# Side-chain substitutions in a nanobody directed at a four helix bundle protein

The target is a four helix bundle protein from Bdellovibrio sp. 28-41-41.

Target sequence: MCGNLSSYHHSLFFKEQGVLRMKNLRSLELAKALYKQCKHQPVKGAIRDQLERASLSVCLNLAEGSAKDSTKDRRRFYVIALGSLREVQTIIDIENLPLMKEADVLGAHIYKLTRSLG

Starting nanobody, numbered sequentially along the chain: QVQLQESGGGLVQAGGSLKLSCTASGLTSSVKELGWFRQIARKKREFVASIILLVDITNYLDSVKGRFIISRDDAKNTLYLQMNSLKPEDTAVYYCAAALPVRPGYTVEDYDYWGQGTQVTVSS

Here is the predicted structure of the unmutated complex.
């Protein structure tokens, strides 16, 4: 009898249907790609360090948020990720790096995450 | 909910070395970054070094690169700062700090928990 499995799988089906999980996975994949691109940019010194830290922070906070059970905890980490992305965008602008469109797409995805569980 | 306690400060001659320790207790599994700040007399706390625990990535204030080494012992929940080639300008109260999430900045506002500080005095 699959009745208990069906009840449990309503929760798993939401995970397996993946709308929330696909959005989170897509945002993390975009963040990882942006981080890798940031590491290849011809910036040096303190700006390189900040660009790498801020872009890594986006990745880590998206991953942390996806692991949390409560909506409040998830949103908290996604908001931090969005703030870190704004720092990345600021550096992209100051240094005229060719990454602003990727960063903007990622920002739209993170923004949707901050609102989707509310 | 995270308590941090520094030790290992003291008086040292210029050119000497000290190793600071910071023992963490409480909800330490929530901590994602540990770091060291210092407060030179009458100045705001300034970043010295940090380590992002999951990925073991370190960063240093430029003036201490090559002289200071941040490290940790996860089994003891202890963060270290090996300070070599000390200069009188390194005289400060050194604070251990912990951040629950990794934030993009290296300011006091980017860290959630703080130790009480340990004095390091470097005489000329």
């Amino acid at each position: 009898m699959c009745g208990n499995l069906s009840s449990y799988h309503h929760s798993l089906f939401f995970k397996e249907q993946g709308v929330l999980r696909m959005k989170n996975l897509r945002s993390l994949e975009l963040a990882k790609a942006l981080y890798k691109q940031c590491k290849h940019q011809p910036v040096k010194g303190a700006i390189r360090d900040q660009l790498e830290r801020a872009s890594l922070s986006v990745c880590l906070n998206l991953a942390e948020g996806s692991a949390k059970d409560s909506t409040k905890d998830r949103r908290r980490f996604y908001v931090i990720a969005l703030g870190s992305l704004r720092e990345v965008q600021t550096i992209i602008d100051i240094e005229n790096l060719p990454l602003m469109k990727e960063a903007d797409v990622l920002g739209a995805h993170i923004y949707k995450l901050t609102r989707s569980l509310g | 909910q995270v308590q941090l306690q520094e030790s290992g400060g003291g008086l040292v001659q210029a050119g000497g070395s000290l190793k600071l320790s910071c023992t963490a207790s409480g909800l330490t599994s929530s901590v994602k970054e540990l770091g060291w700040f210092r407060q030179i007399a009458r100045k705001k706390r300034e970043f010295v070094a940090s380590i992002i625990l999951l990925v073991d990535i370190t960063n240093y204030l430029d003036s201490v690169k090559g002289r200071f080494i941040i490290s940790r012992d996860d089994a003891k929940n202890t963060l270290y700062l090996q300070m070599n080639s000390l200069k009188p300008e390194d005289t400060a109260v050194y604070y251990c700090a912990a951040a629950l999430p990794v934030r993009p900045g290296y300011t006091v506002e980017d860290y959630d928990y703080w130790g009480q500080g340990t004095q390091v005095t470097v005489s000329s």

All structures and binding outcomes here are computer predictions, not measurements.

Candidate 1. Y106M, in CDR3, seems to help predicted binding relative to the starting design. Both tyrosine and methionine rest against target R53. A flexible, nonpolar side chain may fit the aliphatic stem of that arginine better than a rigid ring does. This variant becomes the baseline.

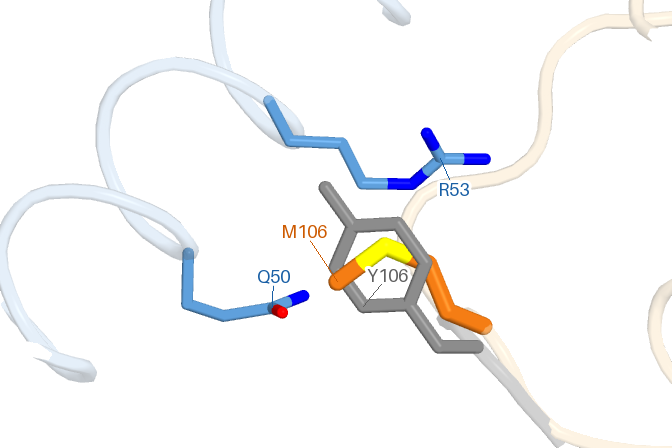
Y106M near target Q50 and R53, with the old binder laid onto the new pose, the old side chain gray, the new one orange and target residues blue. These views use one predicted model apiece and draw its polar contacts as dashes; only those that persist from model to model count as bonds in the text.

Candidate 2. For R103K, also in CDR3, the computed result is a large loss relative to the baseline. Binder R103 hydrogen bonds to target R53 through the backbone and lies near the like charge of target R76. Lysine keeps the positive charge, yet the model no longer places the binder reliably, so charge alone apparently cannot stand in for arginine. R103 stays.

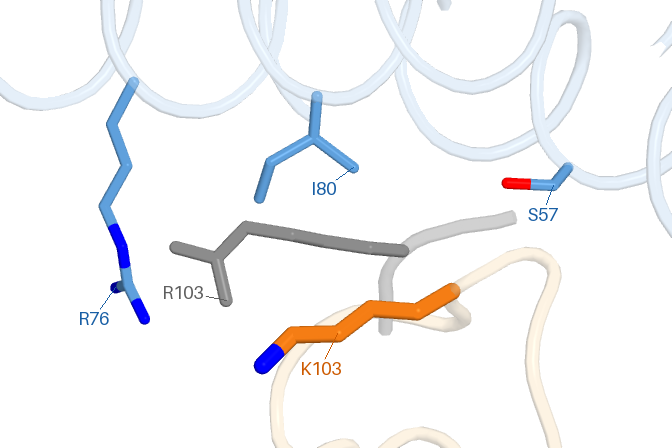
R103K with target S57, R76 and I80.

Candidate 3. The bottom line on K32S, in CDR1, is much poorer predicted binding. Binder K32 forms a salt bridge with target E64. Serine is short and neutral, and no dependable binding arrangement emerges with it, which suggests that the ion pair anchors the complex. K32 is retained.

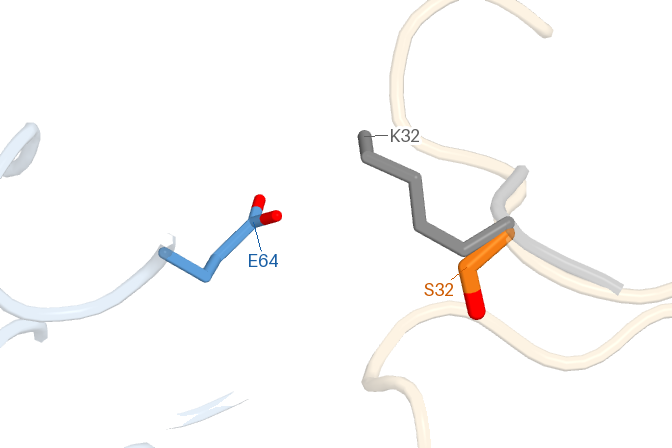
K32S beside target E64, with the variant laid onto the earlier design's pose.

Candidate 4. Given R103A, the variant is expected to fall far short of the baseline. Alanine removes the repulsion from target R76 and could in principle keep the backbone bond to target R53, but the binder's placement becomes uncertain. The arginine side chain seems to contribute something its contacts do not reveal, and it is kept.

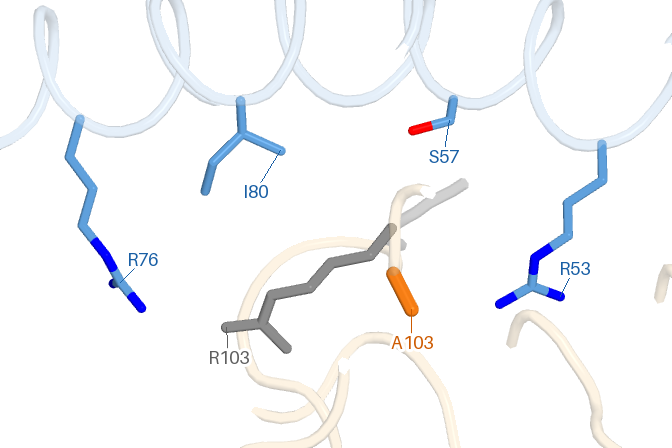
R103A with target R53, S57, R76 and I80.

Candidate 5. R103F severely compromises predicted affinity. Phenylalanine offers bulk without charge near target R76, and again no well-defined complex results. Size alone does not appear to replace arginine either, and the baseline stands.

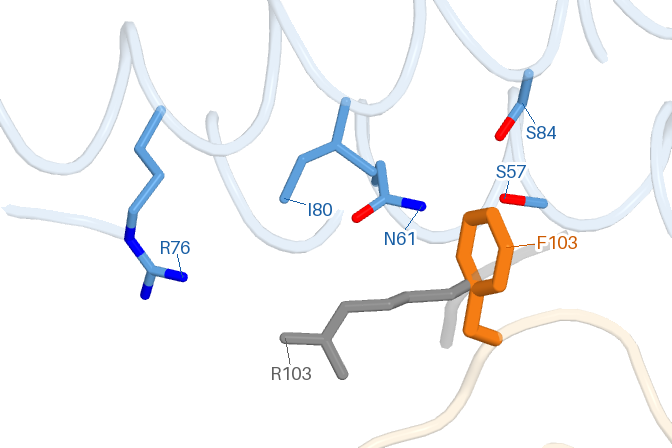
R103F among target S57, N61, R76, I80 and S84.

Candidate 6. With P101L in CDR3, the binder is predicted to underperform the baseline by a wide margin. The proline sits against target F77 and I80, whereas the leucine variant finds no settled position. Leucine suits such a hydrophobic patch chemically, so its greater reach may be the difficulty. It is not adopted.

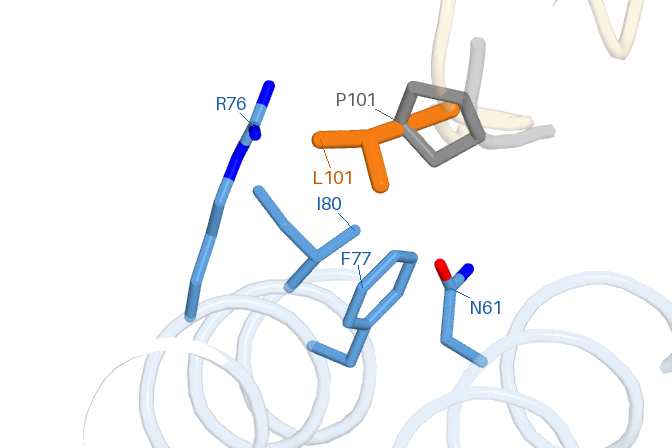
P101L with target N61, R76, F77 and I80.

Candidate 7. L100F and R103Q, both in CDR3, together seem to hurt predicted binding badly. Binder L100 has no persistent target contact, while R103 supplies its backbone bond to target R53. The double variant cannot be placed with confidence. The loss resembles those from other changes at 103, but neither substitution is isolated, and both are dropped.

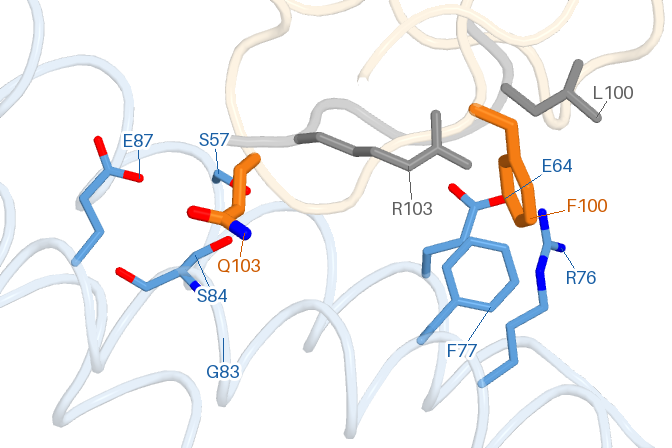
L100F and R103Q with target residues including E64, R76, F77 and S84, the variant laid onto the earlier design's pose.

Candidate 8. When P101A is examined, the computed result is a large gain over the baseline. Where proline pressed against target F77 and I80, alanine only grazes them and target N61. Meanwhile binder K32 adds close packing to its salt bridge with target E64. Taken with the leucine result, this suggests a tight space in which a small residue lets the binder seat better, although release of proline's backbone constraint may also help. The baseline now carries Y106M and P101A.

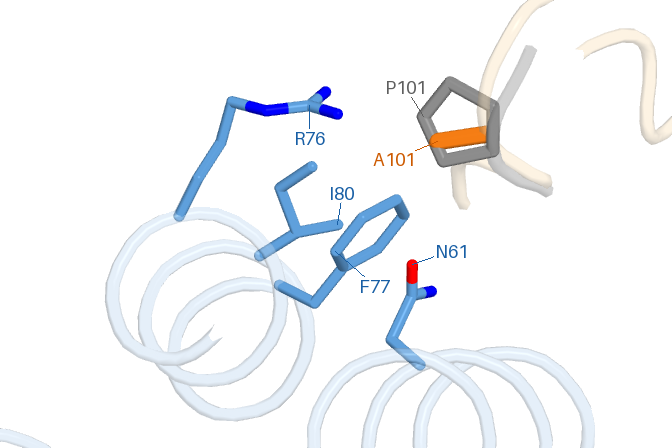
P101A with target N61, R76, F77 and I80.

Candidate 9. For V102F with R103T, in CDR3, the bottom line is far weaker predicted binding. Binder V102 makes backbone hydrogen bonds to target S57 and N61 and lies against target L60, while R103 bonds to target R53. The variant yields no trustworthy arrangement. Phenylalanine may crowd this closely held stretch, but the loss of arginine could suffice. Neither substitution is kept.

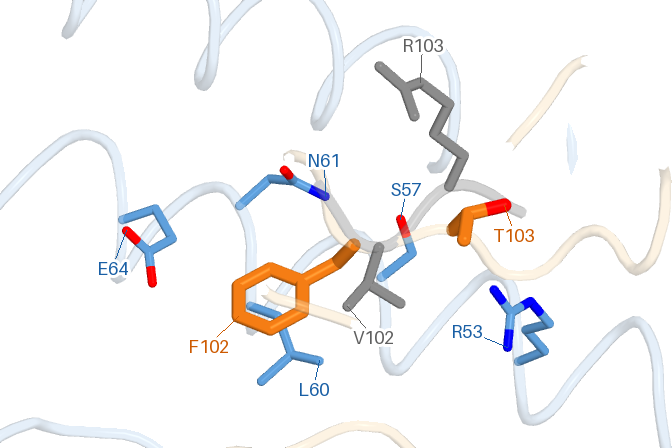
V102F and R103T with target R53, S57, L60, N61 and E64, the variant laid onto the earlier design's pose.

Candidate 10. Given K32G in CDR1 and R103I in CDR3, the variant is expected to trail the baseline greatly. Glycine has no side chain to pair with target E64, and isoleucine replaces the residue bonded to target R53. The binder's position is left unresolved. Both sites are sensitive to single changes, so the loss cannot be apportioned, and the baseline holds.

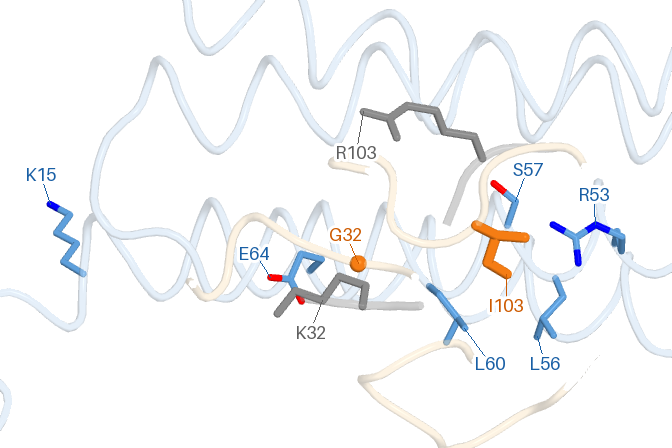
K32G and R103I with target residues including R53, S57, L60 and E64.

Candidate 11. S50A and N59H, both in CDR2, jointly boost predicted affinity. Binder S50 and N59 each only brush target R53. Afterwards A50 has no lasting target contact, while H59 both hydrogen bonds to R53 and lies against it. An imidazole ring can offer arginine an acceptor and a flat face, a plausible source of the gain, though neither substitution is tested alone. Both join the baseline.

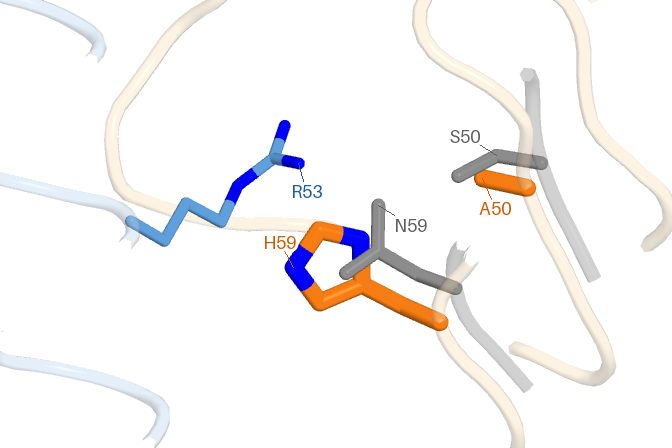
S50A and N59H around target R53.

Candidate 12. With Y111I in CDR3, the modelled binder underperforms the baseline. The tyrosine lightly touches target R53, and isoleucine loses that contact. Binder R103 gains packing against target I80, but binder A101 loses the contact it has by now established with target F77, and binder D62 approaches the like charge of target D49. The ring may help position the loop, and Y111 stays.

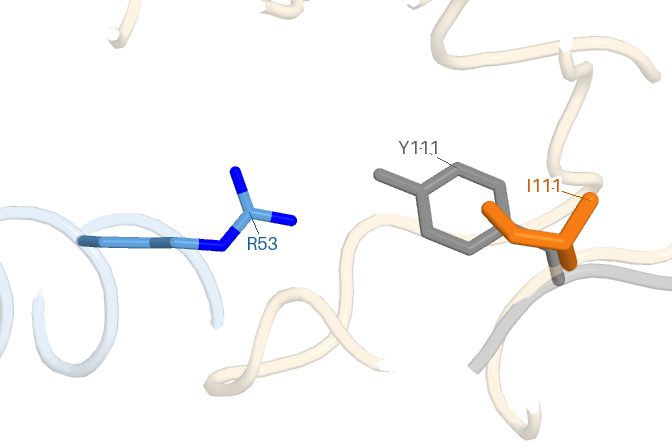
Y111I near target R53.

Candidate 13. I52V, in CDR2, seems to hurt predicted binding. Isoleucine skims target R53, L56 and L60, and the shorter valine no longer reaches L56. Binder D62 again comes close to target D49. Even light hydrophobic contact appears useful here, so I52 is retained.

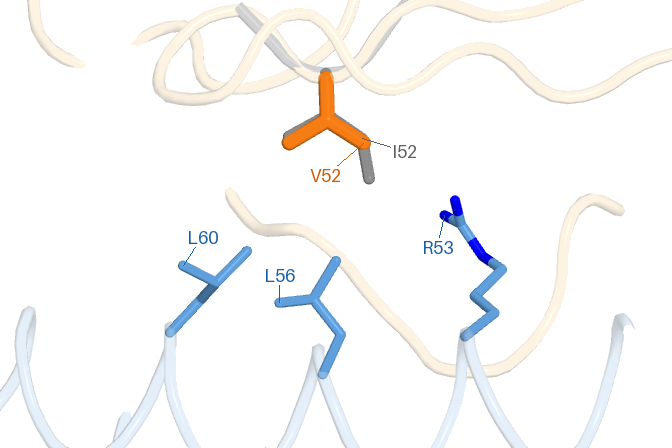
I52V with target R53, L56 and L60.

Candidate 14. For R103E, the computed result is a loss relative to the baseline. Glutamate preserves the backbone bond to target R53 and removes the like-charge pairing with target R76, but gains no salt bridge. The contacts do not explain the decline. It is milder than for earlier substitutions at 103, but the baseline differs too, so glutamate is not necessarily the better substitute. R103 remains.

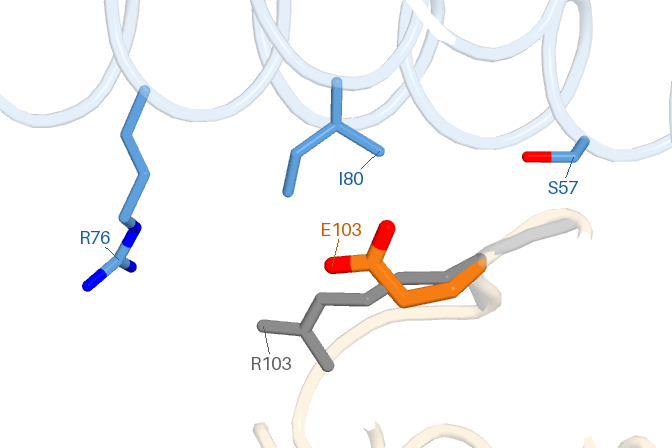
R103E with target S57, R76 and I80.

Candidate 15. The bottom line on M106N, in CDR3, is poorer predicted binding. Asparagine trades methionine's packing against target R53 for a hydrogen bond, and the binder shifts. Binder I52 moves onto target L60, but binder A101 loses its packing with target F77 and binder D62 nears target D49. Since methionine fares better than both tyrosine and asparagine, pliable nonpolar contact seems to suit this position, and M106 is kept.

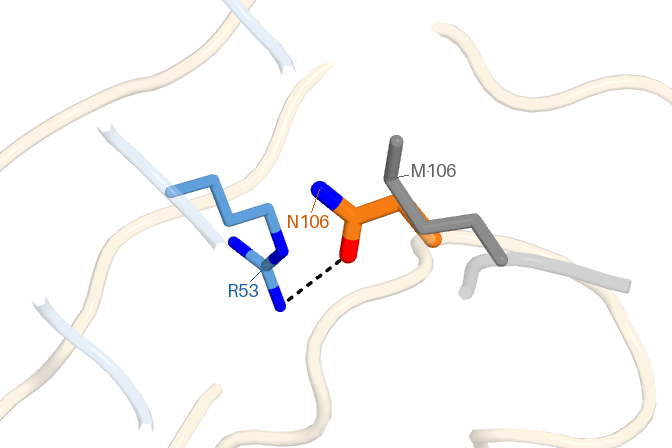
M106N beside target R53.

Candidate 16. Given P104Q and Y111K, both in CDR3, the variant is expected to fall well below the baseline. Like proline, glutamine contacts target A54, S84 and E87 and bonds to target R53 through the backbone. It adds a hydrogen bond to S84 but loses the backbone bond to target Q50. K111 puts a positive charge near R53, binder D62 approaches target D49, and binder R103 gains contact with target I80. Repulsion and a less rigid loop could each contribute, and neither substitution is carried forward.

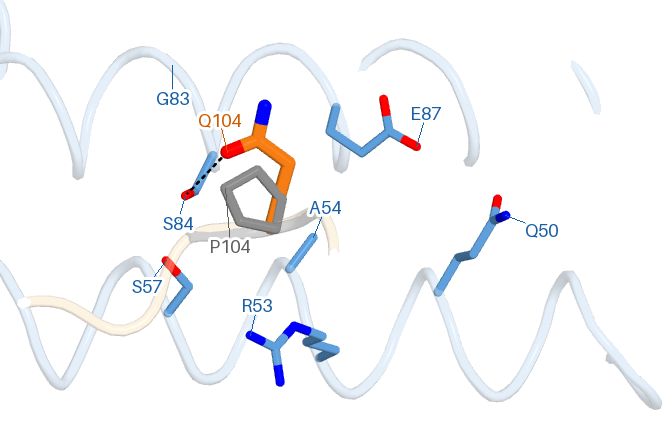
P104Q with target residues including Q50, R53, A54, S84 and E87.

Candidate 17. V55L, in CDR2, leaves predicted affinity about the same. Valine only just reaches target L56, whereas leucine sits firmly against it. The added hydrophobic contact brings no evident benefit, so the baseline keeps V55.

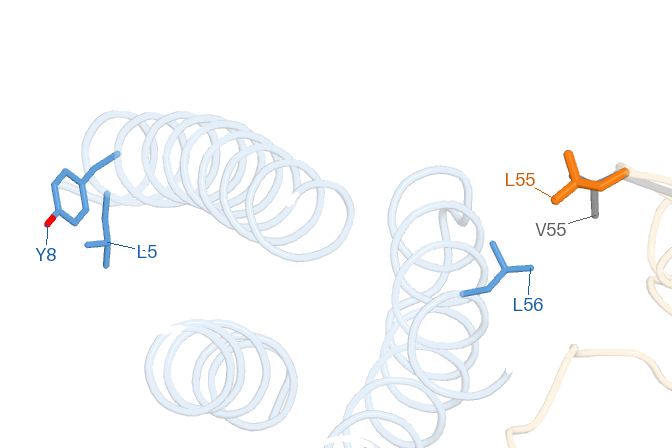
V55L with target L5, Y8 and L56.

The best design overall is candidate 11, which carries S50A, N59H, P101A and Y106M and is predicted to bind far better than the starting nanobody, with a confidently modelled interface.

Final sequence: QVQLQESGGGLVQAGGSLKLSCTASGLTSSVKELGWFRQIARKKREFVAAIILLVDITHYLDSVKGRFIISRDDAKNTLYLQMNSLKPEDTAVYYCAAALAVRPGMTVEDYDYWGQGTQVTVSS

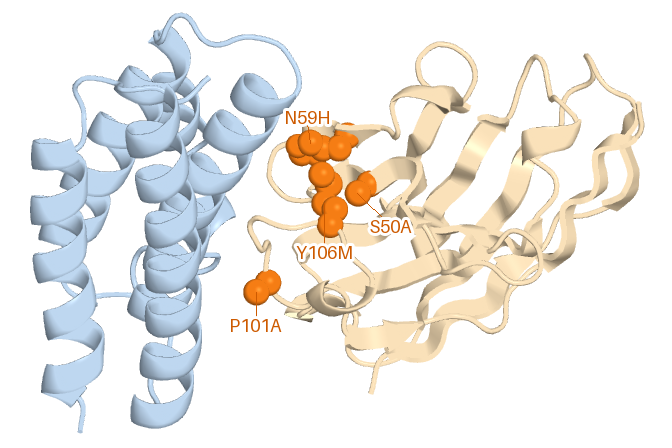
The whole final complex, with the target pale blue, the binder pale orange and side chains that differ from the start as orange spheres.

The predictions favor a binder that surrounds target R53 with complementary chemistry: a salt bridge from E33, a hydrogen bond and ring contact from H59, nonpolar packing from M106, and a light touch from Y111. They also favor lysine at binder position 32, paired with target E64.

In CDR3, the preferred arrangement has a small residue at 101 beside target F77, followed by V102, R103 and P104, whose backbone bonds engage target Q50, R53, S57 and N61. Arginine is preferred at 103 over every alternative tried, despite nearby target R76. In CDR2, L54 covers target F13 and isoleucine is favored at 52, while valine and leucine serve about equally at 55.

The predictions argue against a longer side chain at 101, a short polar one at 106, and removal of K32 or R103. More tentatively, they disfavor a positive charge at 111 and changes that bring binder D62 toward target D49. An extra hydrogen bond or hydrophobic contact does not by itself promise stronger predicted binding.